# Tuning an antibody Fv against a dinoflagellate sulfhydryl oxidase

The target is a sulfhydryl oxidase from Dinophyceae, possibly just one domain of it, and the binder is an antibody Fv.

Target sequence: MASLAETNETKDICGAQWLLLWSTAAYAPENPSKDDKVALDIFFNKFQDLCRHGPYAQGYSNALRDHGPAPTSSRRELMLWLCMAENRCRTTAGLATIRCRYSDLMSRWRYADGYL

Starting design: VH: DVQLQESGPSLVKPSQTLSLTCSVTGDEIFFWSWSWIRKFPGNRLEYMGYVGLAGSQEYNPSLKSRISITRDTSKNQYYLDLNSVTTEDTATYYCANGAAKYWGQGTLVTVSA VL: DIVLTQSPATLSVTPGNSVSLSCRASQSVFNNSHWYQQKSHESPRLLIKFATELESGIPSRFSGSGSGTDFTLSINSVETEDFGMYFCQQYRLDEYTFGGGTKLEIK

Here is the predicted structure of the unmutated complex.
Amino acid sequence: MASLAETNETKDICGAQWLLLWSTAAYAPENPSKDDKVALDIFFNKFQDLCRHGPYAQGYSNALRDHGPAPTSSRRELMLWLCMAENRCRTTAGLATIRCRYSDLMSRWRYADGYL
Amino acid sequence: DVQLQESGPSLVKPSQTLSLTCSVTGDEIFFWSWSWIRKFPGNRLEYMGYVGLAGSQEYNPSLKSRISITRDTSKNQYYLDLNSVTTEDTATYYCANGAAKYWGQGTLVTVSA
Amino acid sequence: DIVLTQSPATLSVTPGNSVSLSCRASQSVFNNSHWYQQKSHESPRLLIKFATELESGIPSRFSGSGSGTDFTLSINSVETEDFGMYFCQQYRLDEYTFGGGTKLEIK
């Protein structure tokens, strides 16, 4: 099942947004330092949802509003939170959800050859 | 949609463990984070901590040595255990979702001999 | 360690007048400031989220403003049902804190 990021056409702002969100989460430190937590908090919790049209418009913003902030405690928590946020969008759009397993998410979004 | 309900004893003796249950309907606790918050007699609110999706907990540093928040997804419940209570732990205890958008009704717990 | 300082501690007002409640953060919380109302014997009720966004079902006489460290809750034409406690709250860096509260009471 393709992630929202995998629909990235040249003019696909929603796909571009999700590609950025997933890439940033997957390359976050496993156990963020204090400075890393500040940077991740600003990025994920101040991120302005660019997706304004379509069945999952404002989906990232709505996840923050309804369920609380993206965690900065670990990459594991952050990745799982982001998966649940995507699944909220997918459910709203009538799409099948994706499995929120950390090992699967890491394999999908971080280079397979190096970073576990 | 989402409803939370606290349950547990209303009276606990000093040095004992205060144990409370939050029952959740309208959402599954496996998803997202779930919190405990308390209100002291002087109308001060204190955030106590939460349990998150990965099973991680984040606790108020002032309580970290004696608090435990756990969950049982099969019962759709999560729990507060506060060890070694004193009269200063007398408060109304609330469960709430991670955004603090949905709150339980609150339960008054008195700590006295 | 983010501290929220609310002022005044108590605000006496005649119904029909407008009021503003202040919340100051010890460091920037951007727009992660939220406002709650708590009446006697009730659970806290979310009024304003993300500094300025009115929660669904909350009367339009409530509004929020501010960003960074200084936040204001305004109540236009206070009604008798509005008396009670008001709390600001922030959640940044996995840290959830409440301000000390402002008691709104009848003058």

The Fv sits across several helices and a loop of the target. The heavy chain rests Trp32 against the target's His67, Trp81, Met84 and Ala85, while CDR-H2 hydrogen bonds to the target's Glu77. The light chain covers the target's Asp41, Lys46 and Arg65 and reaches its loop around Pro69.

All structures and outcomes here are computed, not measured. Numbering runs sequentially along each chain, without an antibody scheme. Each mutant is built on the best design so far, the parent sequence, and compared with it. Its swaps arrive together, so their separate effects can only be inferred.

## Mutant 1

Introduced together, heavy-chain Ile29 to Glu and light-chain Tyr91 to Asn give a greatly improved predicted affinity. Glu29 brushes the target's Met84, where Ile had no steady contact, and Asn91 lies against the target's Pro69 as Tyr did.

Other contacts shift too. Heavy-chain Phe30 meets the target's Arg88, heavy-chain Phe31 loosens from its Met84, and heavy-chain Leu53 and Gly55 gain backbone hydrogen bonds to its Glu77. Better seating of the heavy-chain loops may explain the gain. This becomes the parent sequence.

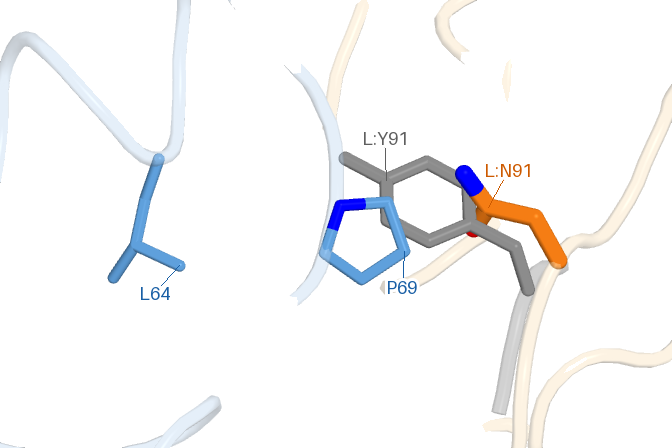
Light-chain Tyr91 to Asn near the target's Leu64 and Pro69, with the old side chain gray, the new one orange and target residues blue. Only one of the repeated predictions is pictured each time, with dashes for its possible hydrogen bonds; the text follows the consensus of the predictions, so the two can differ.

## Mutant 2

With heavy-chain Ala54 to Val and light-chain Asn31 to Arg, predicted binding is far weaker than the parent's. Val54 keeps alanine's contacts with the target's Arg76 and Glu77 and adds Leu80. Arg31 trades a hydrogen bond to the target's Lys46 for a salt bridge to its Asp49.

However, heavy-chain Gly55 loses its bond to the target's Glu77, and light-chain Lys49 comes close to the target's similarly charged Arg65. The new contacts may come at the cost of the overall fit.

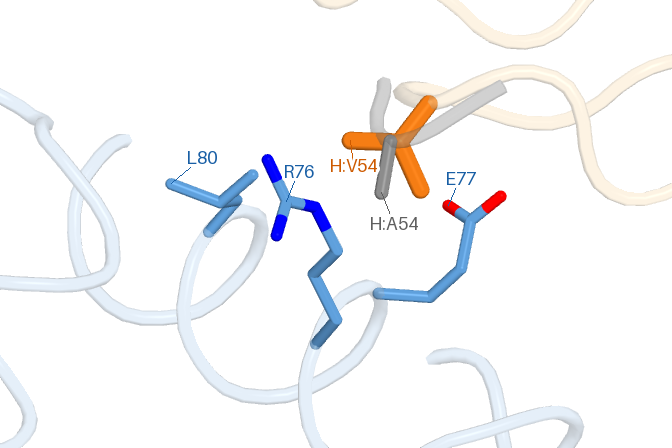
Heavy-chain Ala54 to Val beside the target's Arg76, Glu77 and Leu80.

## Mutant 3

The mutant with heavy-chain Phe31 to Arg and light-chain Tyr96 to Lys is one to drop, with far poorer predicted binding. It cannot be placed reliably on the target. In the parent, Phe31 only grazes the target's Met84 and Tyr96 its Pro69. These rings may help shape their loops in ways flexible, charged side chains cannot.

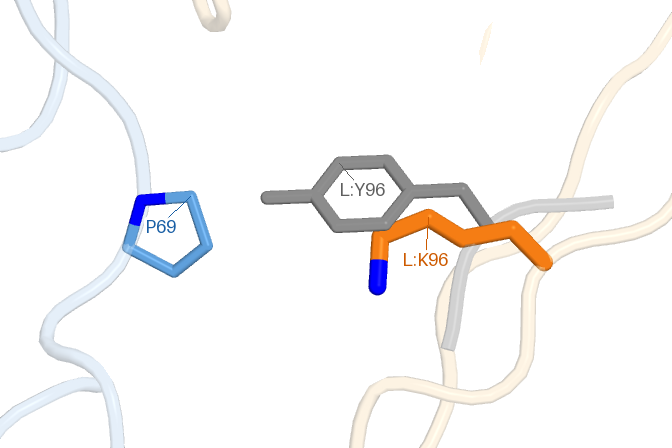
Light-chain Tyr96 to Lys near the target's Pro69, overlaid on the parent's pose.

## Mutant 4

According to the structural model, heavy-chain Trp32 to Tyr with light-chain Leu93 to Ser sharply decreases binding. No dependable pose emerges. The parent's Trp32 hydrogen bonds to the target's His67 and nestles against its Trp81 and Met84, while Leu93 covers its Val38 and Asp41. Both replacements are smaller and more polar, and probably leave these surfaces poorly filled.

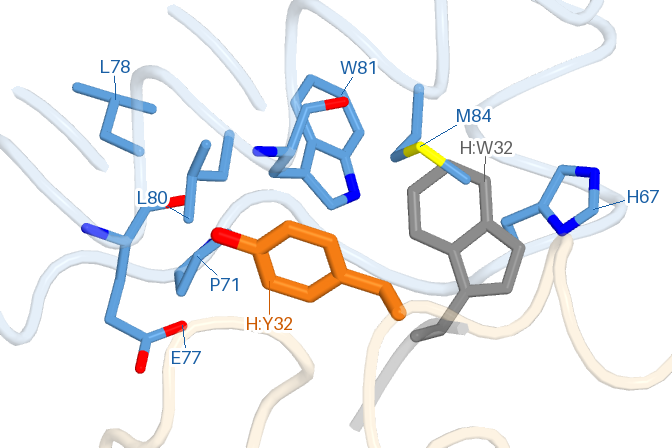
Heavy-chain Trp32 to Tyr among target residues including His67, Trp81 and Met84, overlaid on the parent's pose.

## Mutant 5

Swapping heavy-chain Glu29 to Pro and light-chain Glu53 to Ala compromises the predicted affinity. Pro29 gives up a faint touch on the target's Met84. The likelier cost is in CDR-L2, where Glu53 forms a salt bridge with the target's Arg65 and the short, neutral Ala holds no steady contact.

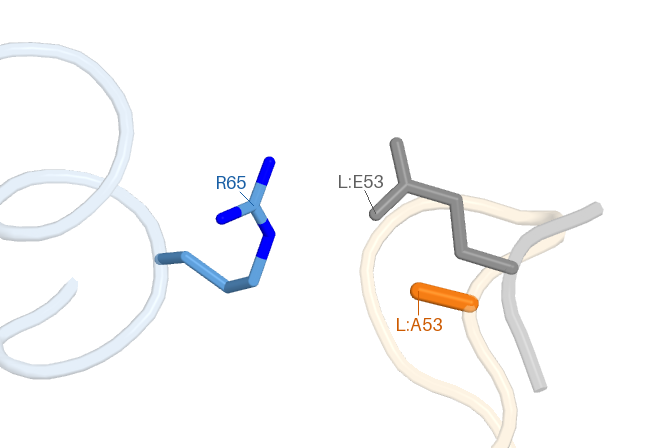
Light-chain Glu53 to Ala near the target's Arg65.

## Mutant 6

Heavy-chain Glu58 to Tyr plus light-chain Phe30 to Asp is expected to fare far worse than the parent. Tyr58 loses a marginal contact with the target's Ser73. Asp30 still lies against the target's Lys46, as Phe did, but brings a negative charge close to the target's Asp41. That repulsion plausibly outweighs any attraction to the lysine.

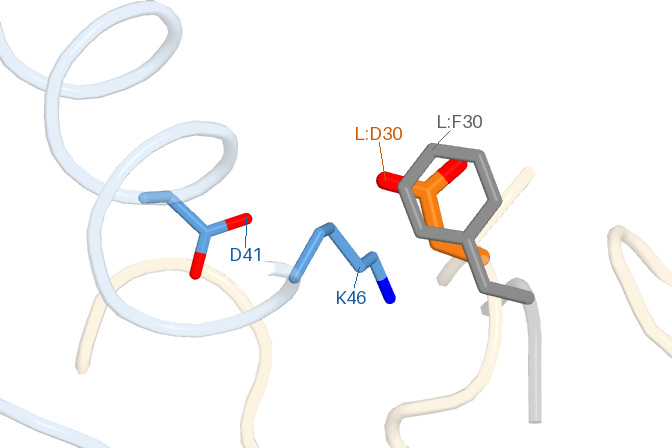
Light-chain Phe30 to Asp with the target's Asp41 and Lys46.

## Mutant 7

The mutant carrying heavy-chain Ser56 to Arg and light-chain Arg92 to Ser is set aside, as it is predicted to bind less well. Arg56 keeps the backbone bond to the target's Glu77 and reaches its Ser73, but loses serine's side-chain hydrogen bond and makes no salt bridge in return. Ser92 gives up the salt bridge to the target's Asp41. Either loss could contribute.

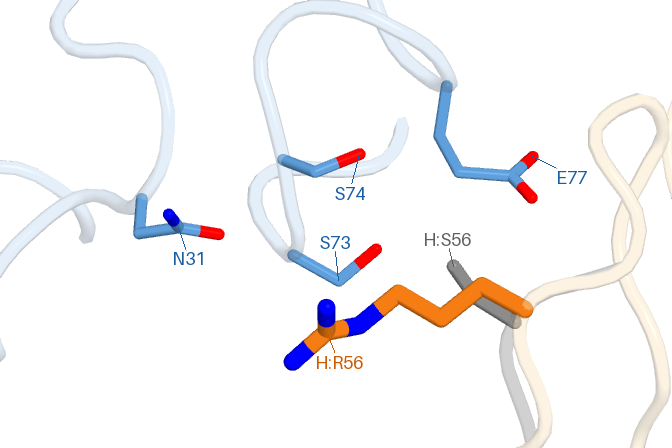
Heavy-chain Ser56 to Arg near the target's Ser73, Ser74 and Glu77.

## Mutant 8

In the model, heavy-chain Gly52 to Pro with light-chain Leu93 to Trp greatly reduces binding. The complex has no trustworthy arrangement. Gly52 skims the target's Glu77 in the parent, and a rigid proline could distort CDR-H2 there. Trp may also be too bulky for leucine's place against the target's Val38 and Asp41.

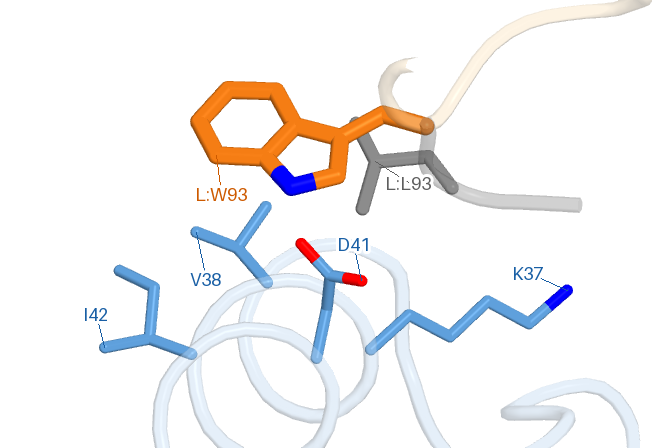
Light-chain Leu93 to Trp near the target's Lys37, Val38, Asp41 and Ile42, overlaid on the parent's pose.

## Mutant 9

Combining heavy-chain Ala54 to Arg and light-chain Phe30 to Gln gives a badly compromised predicted affinity. The binder's position is uncertain. Ala54 normally tucks against the target's Arg76 and Glu77, where a long cation may meet crowding and repulsion. Gln30 removes the ring that lay along the target's Lys46.

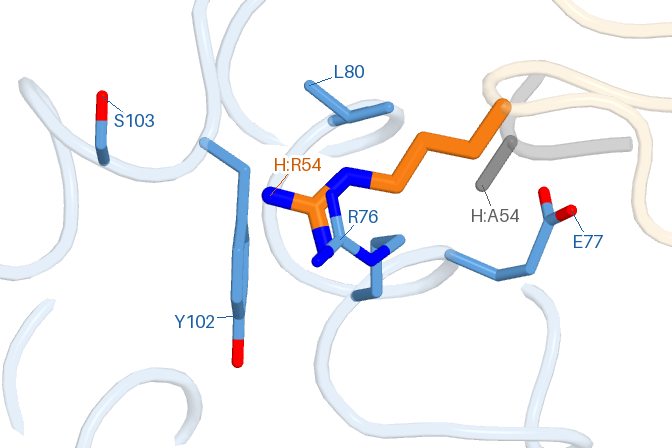
Heavy-chain Ala54 to Arg near the target's Arg76, Glu77 and Leu80, overlaid on the parent's pose.

## Mutant 10

With heavy-chain Leu53 to Val and Ala54 to Pro, binding is expected to fall far below the parent's. No convincing complex forms in the model. Both original residues bond to the target's Glu77 through their backbones, and proline has no amide hydrogen to donate. The shorter Val may also fall short of the target's Leu80, which Leu53 covers.

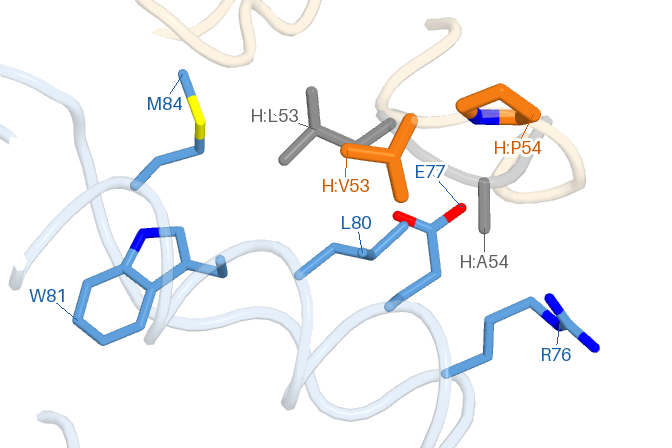
Heavy-chain Leu53 to Val and Ala54 to Pro by the target's Arg76, Glu77 and Leu80, overlaid on the parent's pose.

## Mutant 11

The pairing of heavy-chain Ser56 to Leu and light-chain Tyr96 to Gly is discarded, with much weaker computed binding. Its pose is unresolved. Leu lacks the hydroxyl that bonds to the target's Glu77, and Gly removes the ring near the target's Pro69. As in mutant 3, losing Tyr96 accompanies a large decline, hinting at a structural role.

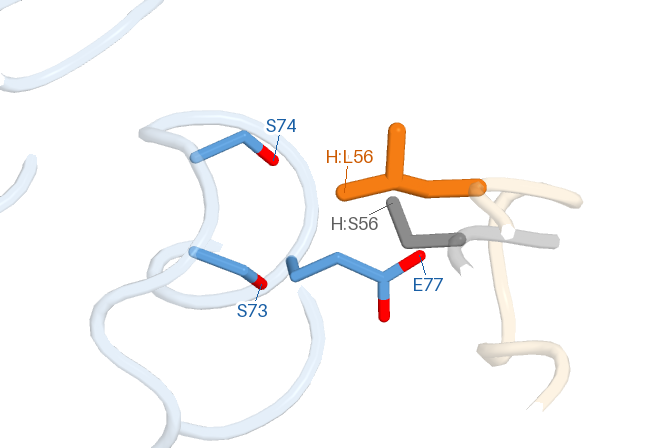
Heavy-chain Ser56 to Leu near the target's Ser73, Ser74 and Glu77.

## Mutant 12

The model has heavy-chain Phe30 to Ile with light-chain Glu53 to Tyr decreasing binding. Phe30 lies against the target's Met84 and Arg88, whereas Ile just reaches Met84. Tyr53 stays against the target's Arg65 but cannot form a salt bridge. Together with mutant 5, this suggests that the charge matters there.

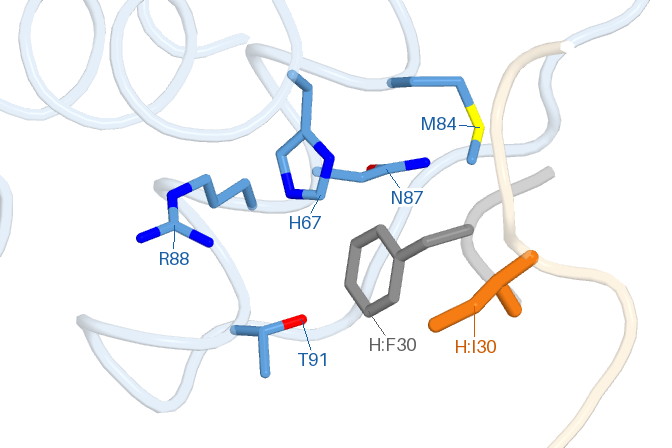
Heavy-chain Phe30 to Ile near the target's Met84, Asn87 and Arg88.

## Mutant 13

Introducing heavy-chain Phe30 to Val and Ser56 to Ile leaves the predicted affinity about the same. Val30 has no steady contact, and Ile56 keeps its packing and backbone bond to the target's Glu77 without the side-chain bond. Neither ring nor hydroxyl seems essential, which shifts suspicion toward the light-chain swaps in mutants 7, 11 and 12. The parent stays.

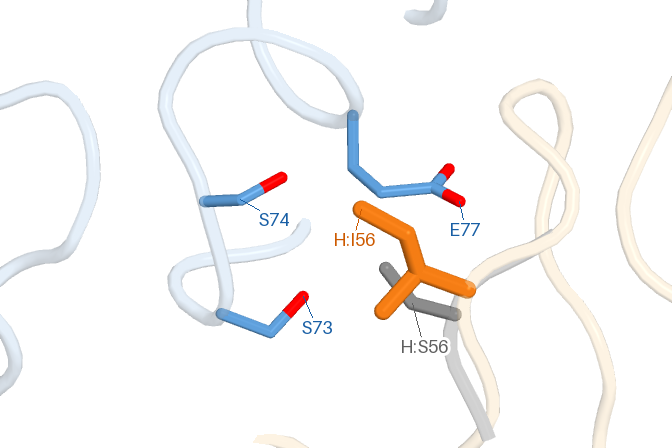
Heavy-chain Ser56 to Ile near the target's Ser73, Ser74 and Glu77.

## Mutant 14

Light-chain Thr52 to Ala plus Glu95 to Gln is predicted to bind better than the parent. Neither position touches the target steadily, before or after, and heavy-chain Phe30 even loses its contact with the target's Arg88. The contacts do not explain the gain. Both swaps join the parent sequence.

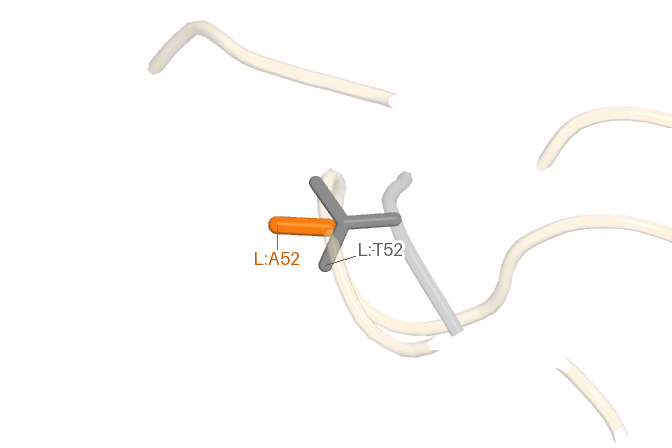
Light-chain Thr52 to Ala, with no target residue close enough to draw.

## Mutant 15

The mutant with heavy-chain Ala54 to Tyr and Gly55 to Tyr is another to drop, predicted to bind far worse. It finds no reliable position. The original small residues let the CDR-H2 backbone approach and bond to the target's Glu77, and large rings probably obstruct that approach.

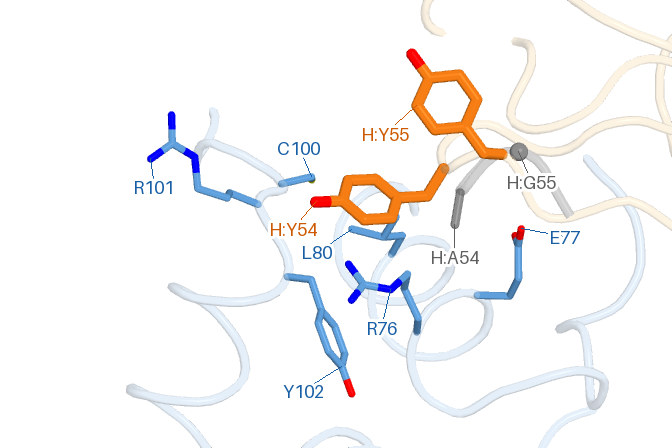
Heavy-chain Ala54 to Tyr and Gly55 to Tyr near the target's Arg76, Glu77 and Leu80, overlaid on the parent's pose.

## Mutant 16

According to the model, heavy-chain Ala100 to Leu with light-chain Asn32 to Arg increases binding. Position 100 makes no steady target contact either way. Arg32 exchanges a hydrogen bond to the target's Lys46 for a salt bridge with its Asp41 and packing against its Asn45. Light-chain Asn31 also lets go of that lysine.

Added positive charge at the target's Asp41 is the likeliest benefit, mirroring the repulsion in mutant 6. Both swaps are carried forward.

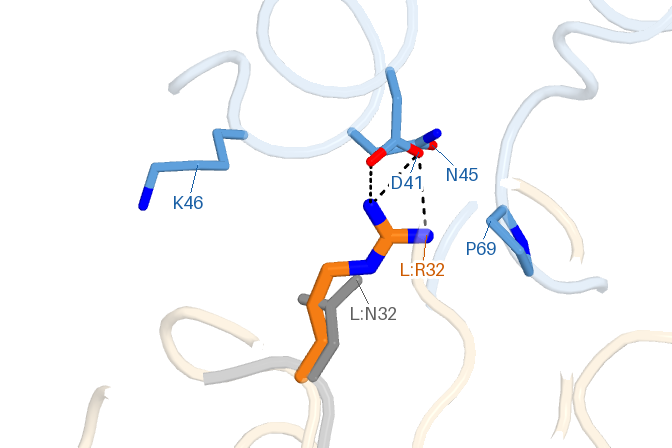
Light-chain Asn32 to Arg with the target's Asp41, Asn45 and Lys46.

## Mutant 17

Bringing in light-chain Leu93 to Phe and Asp94 to Val severely compromises the predicted affinity. Leu93 covers the target's Val38 and Asp41, with a backbone bond to the latter, while Asp94 lies against its Pro71 and hydrogen bonds to its Thr72. Neither replacement holds a steady contact, and light-chain Tyr96 leaves the target's Pro69. Much of CDR-L3 appears to disengage.

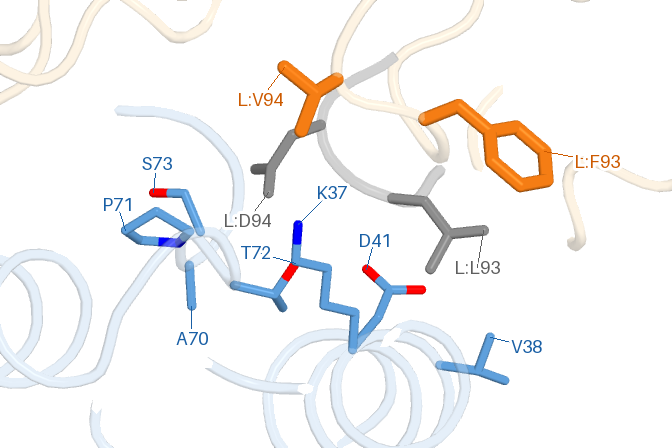
Light-chain Leu93 to Phe and Asp94 to Val near the target's Val38, Asp41, Pro71 and Thr72.

## Mutant 18

With heavy-chain Gly98 to Gln and light-chain Arg92 to Lys, computed binding is about level with the parent's. Gln98, like Gly, only skims the target's His67, Gly68 and Pro69. Lys92 loses the salt bridge to the target's Asp41, but it keeps a positive charge nearby, and light-chain Arg32 may cushion the loss. The parent is retained.

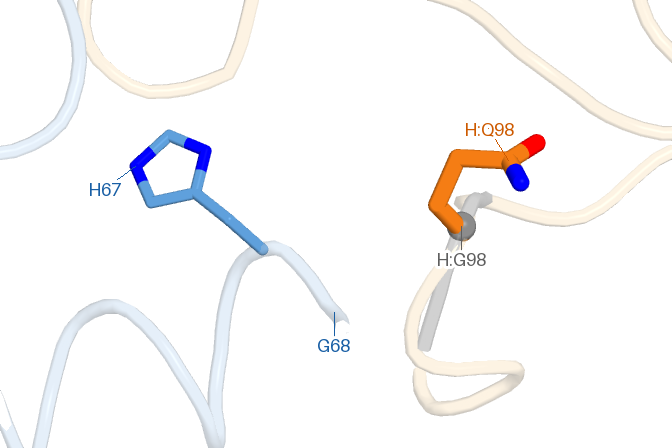
Heavy-chain Gly98 to Gln beside the target's His67 and Gly68.

## The final design

The best design is mutant 16, which has a confidently modelled interface and is predicted to bind far better than the start. It carries heavy-chain Glu29 and Leu100, and light-chain Arg32, Ala52, Asn91 and Gln95.

Final sequence: VH: DVQLQESGPSLVKPSQTLSLTCSVTGDEEFFWSWSWIRKFPGNRLEYMGYVGLAGSQEYNPSLKSRISITRDTSKNQYYLDLNSVTTEDTATYYCANGALKYWGQGTLVTVSA VL: DIVLTQSPATLSVTPGNSVSLSCRASQSVFNRSHWYQQKSHESPRLLIKFAAELESGIPSRFSGSGSGTDFTLSINSVETEDFGMYFCQQNRLDQYTFGGGTKLEIK

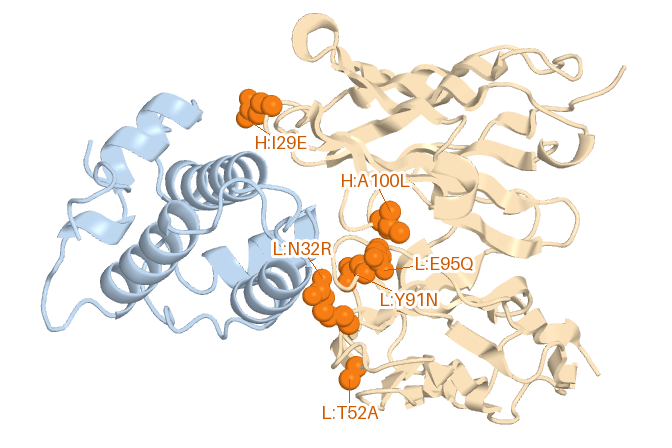
The final complex, with the target pale blue, the binder pale orange and side chains that differ from the start as orange spheres.

## What this target wants

On the heavy chain, the predictions favor a large aromatic, Trp32, against the target's His67, Trp81 and Met84. They also favor a compact CDR-H2, with Leu53, Ala54 and Gly55 presenting backbone to the target's Glu77. Heavy-chain positions 30, 56 and 98 look more forgiving.

The predictions also favor matched charges: light-chain Arg32 and a positive residue at light-chain 92 by the target's Asp41, and light-chain Glu53 at its Arg65. Heavy-chain Lys101 pairs with the target's Asp66, though it is never varied.

Elsewhere on the light chain, the preferred set is Phe30 along the target's Lys46, a medium-sized hydrophobe like Leu93 on its Val38, Asp94 bonding to its Thr72, and Tyr96 by its Pro69.

Since the swaps come in pairs, the warnings are inferences: avoid proline or extra bulk at heavy-chain 52 to 55, negative charge near the target's Asp41, and loss of the light-chain rings at 30 and 96.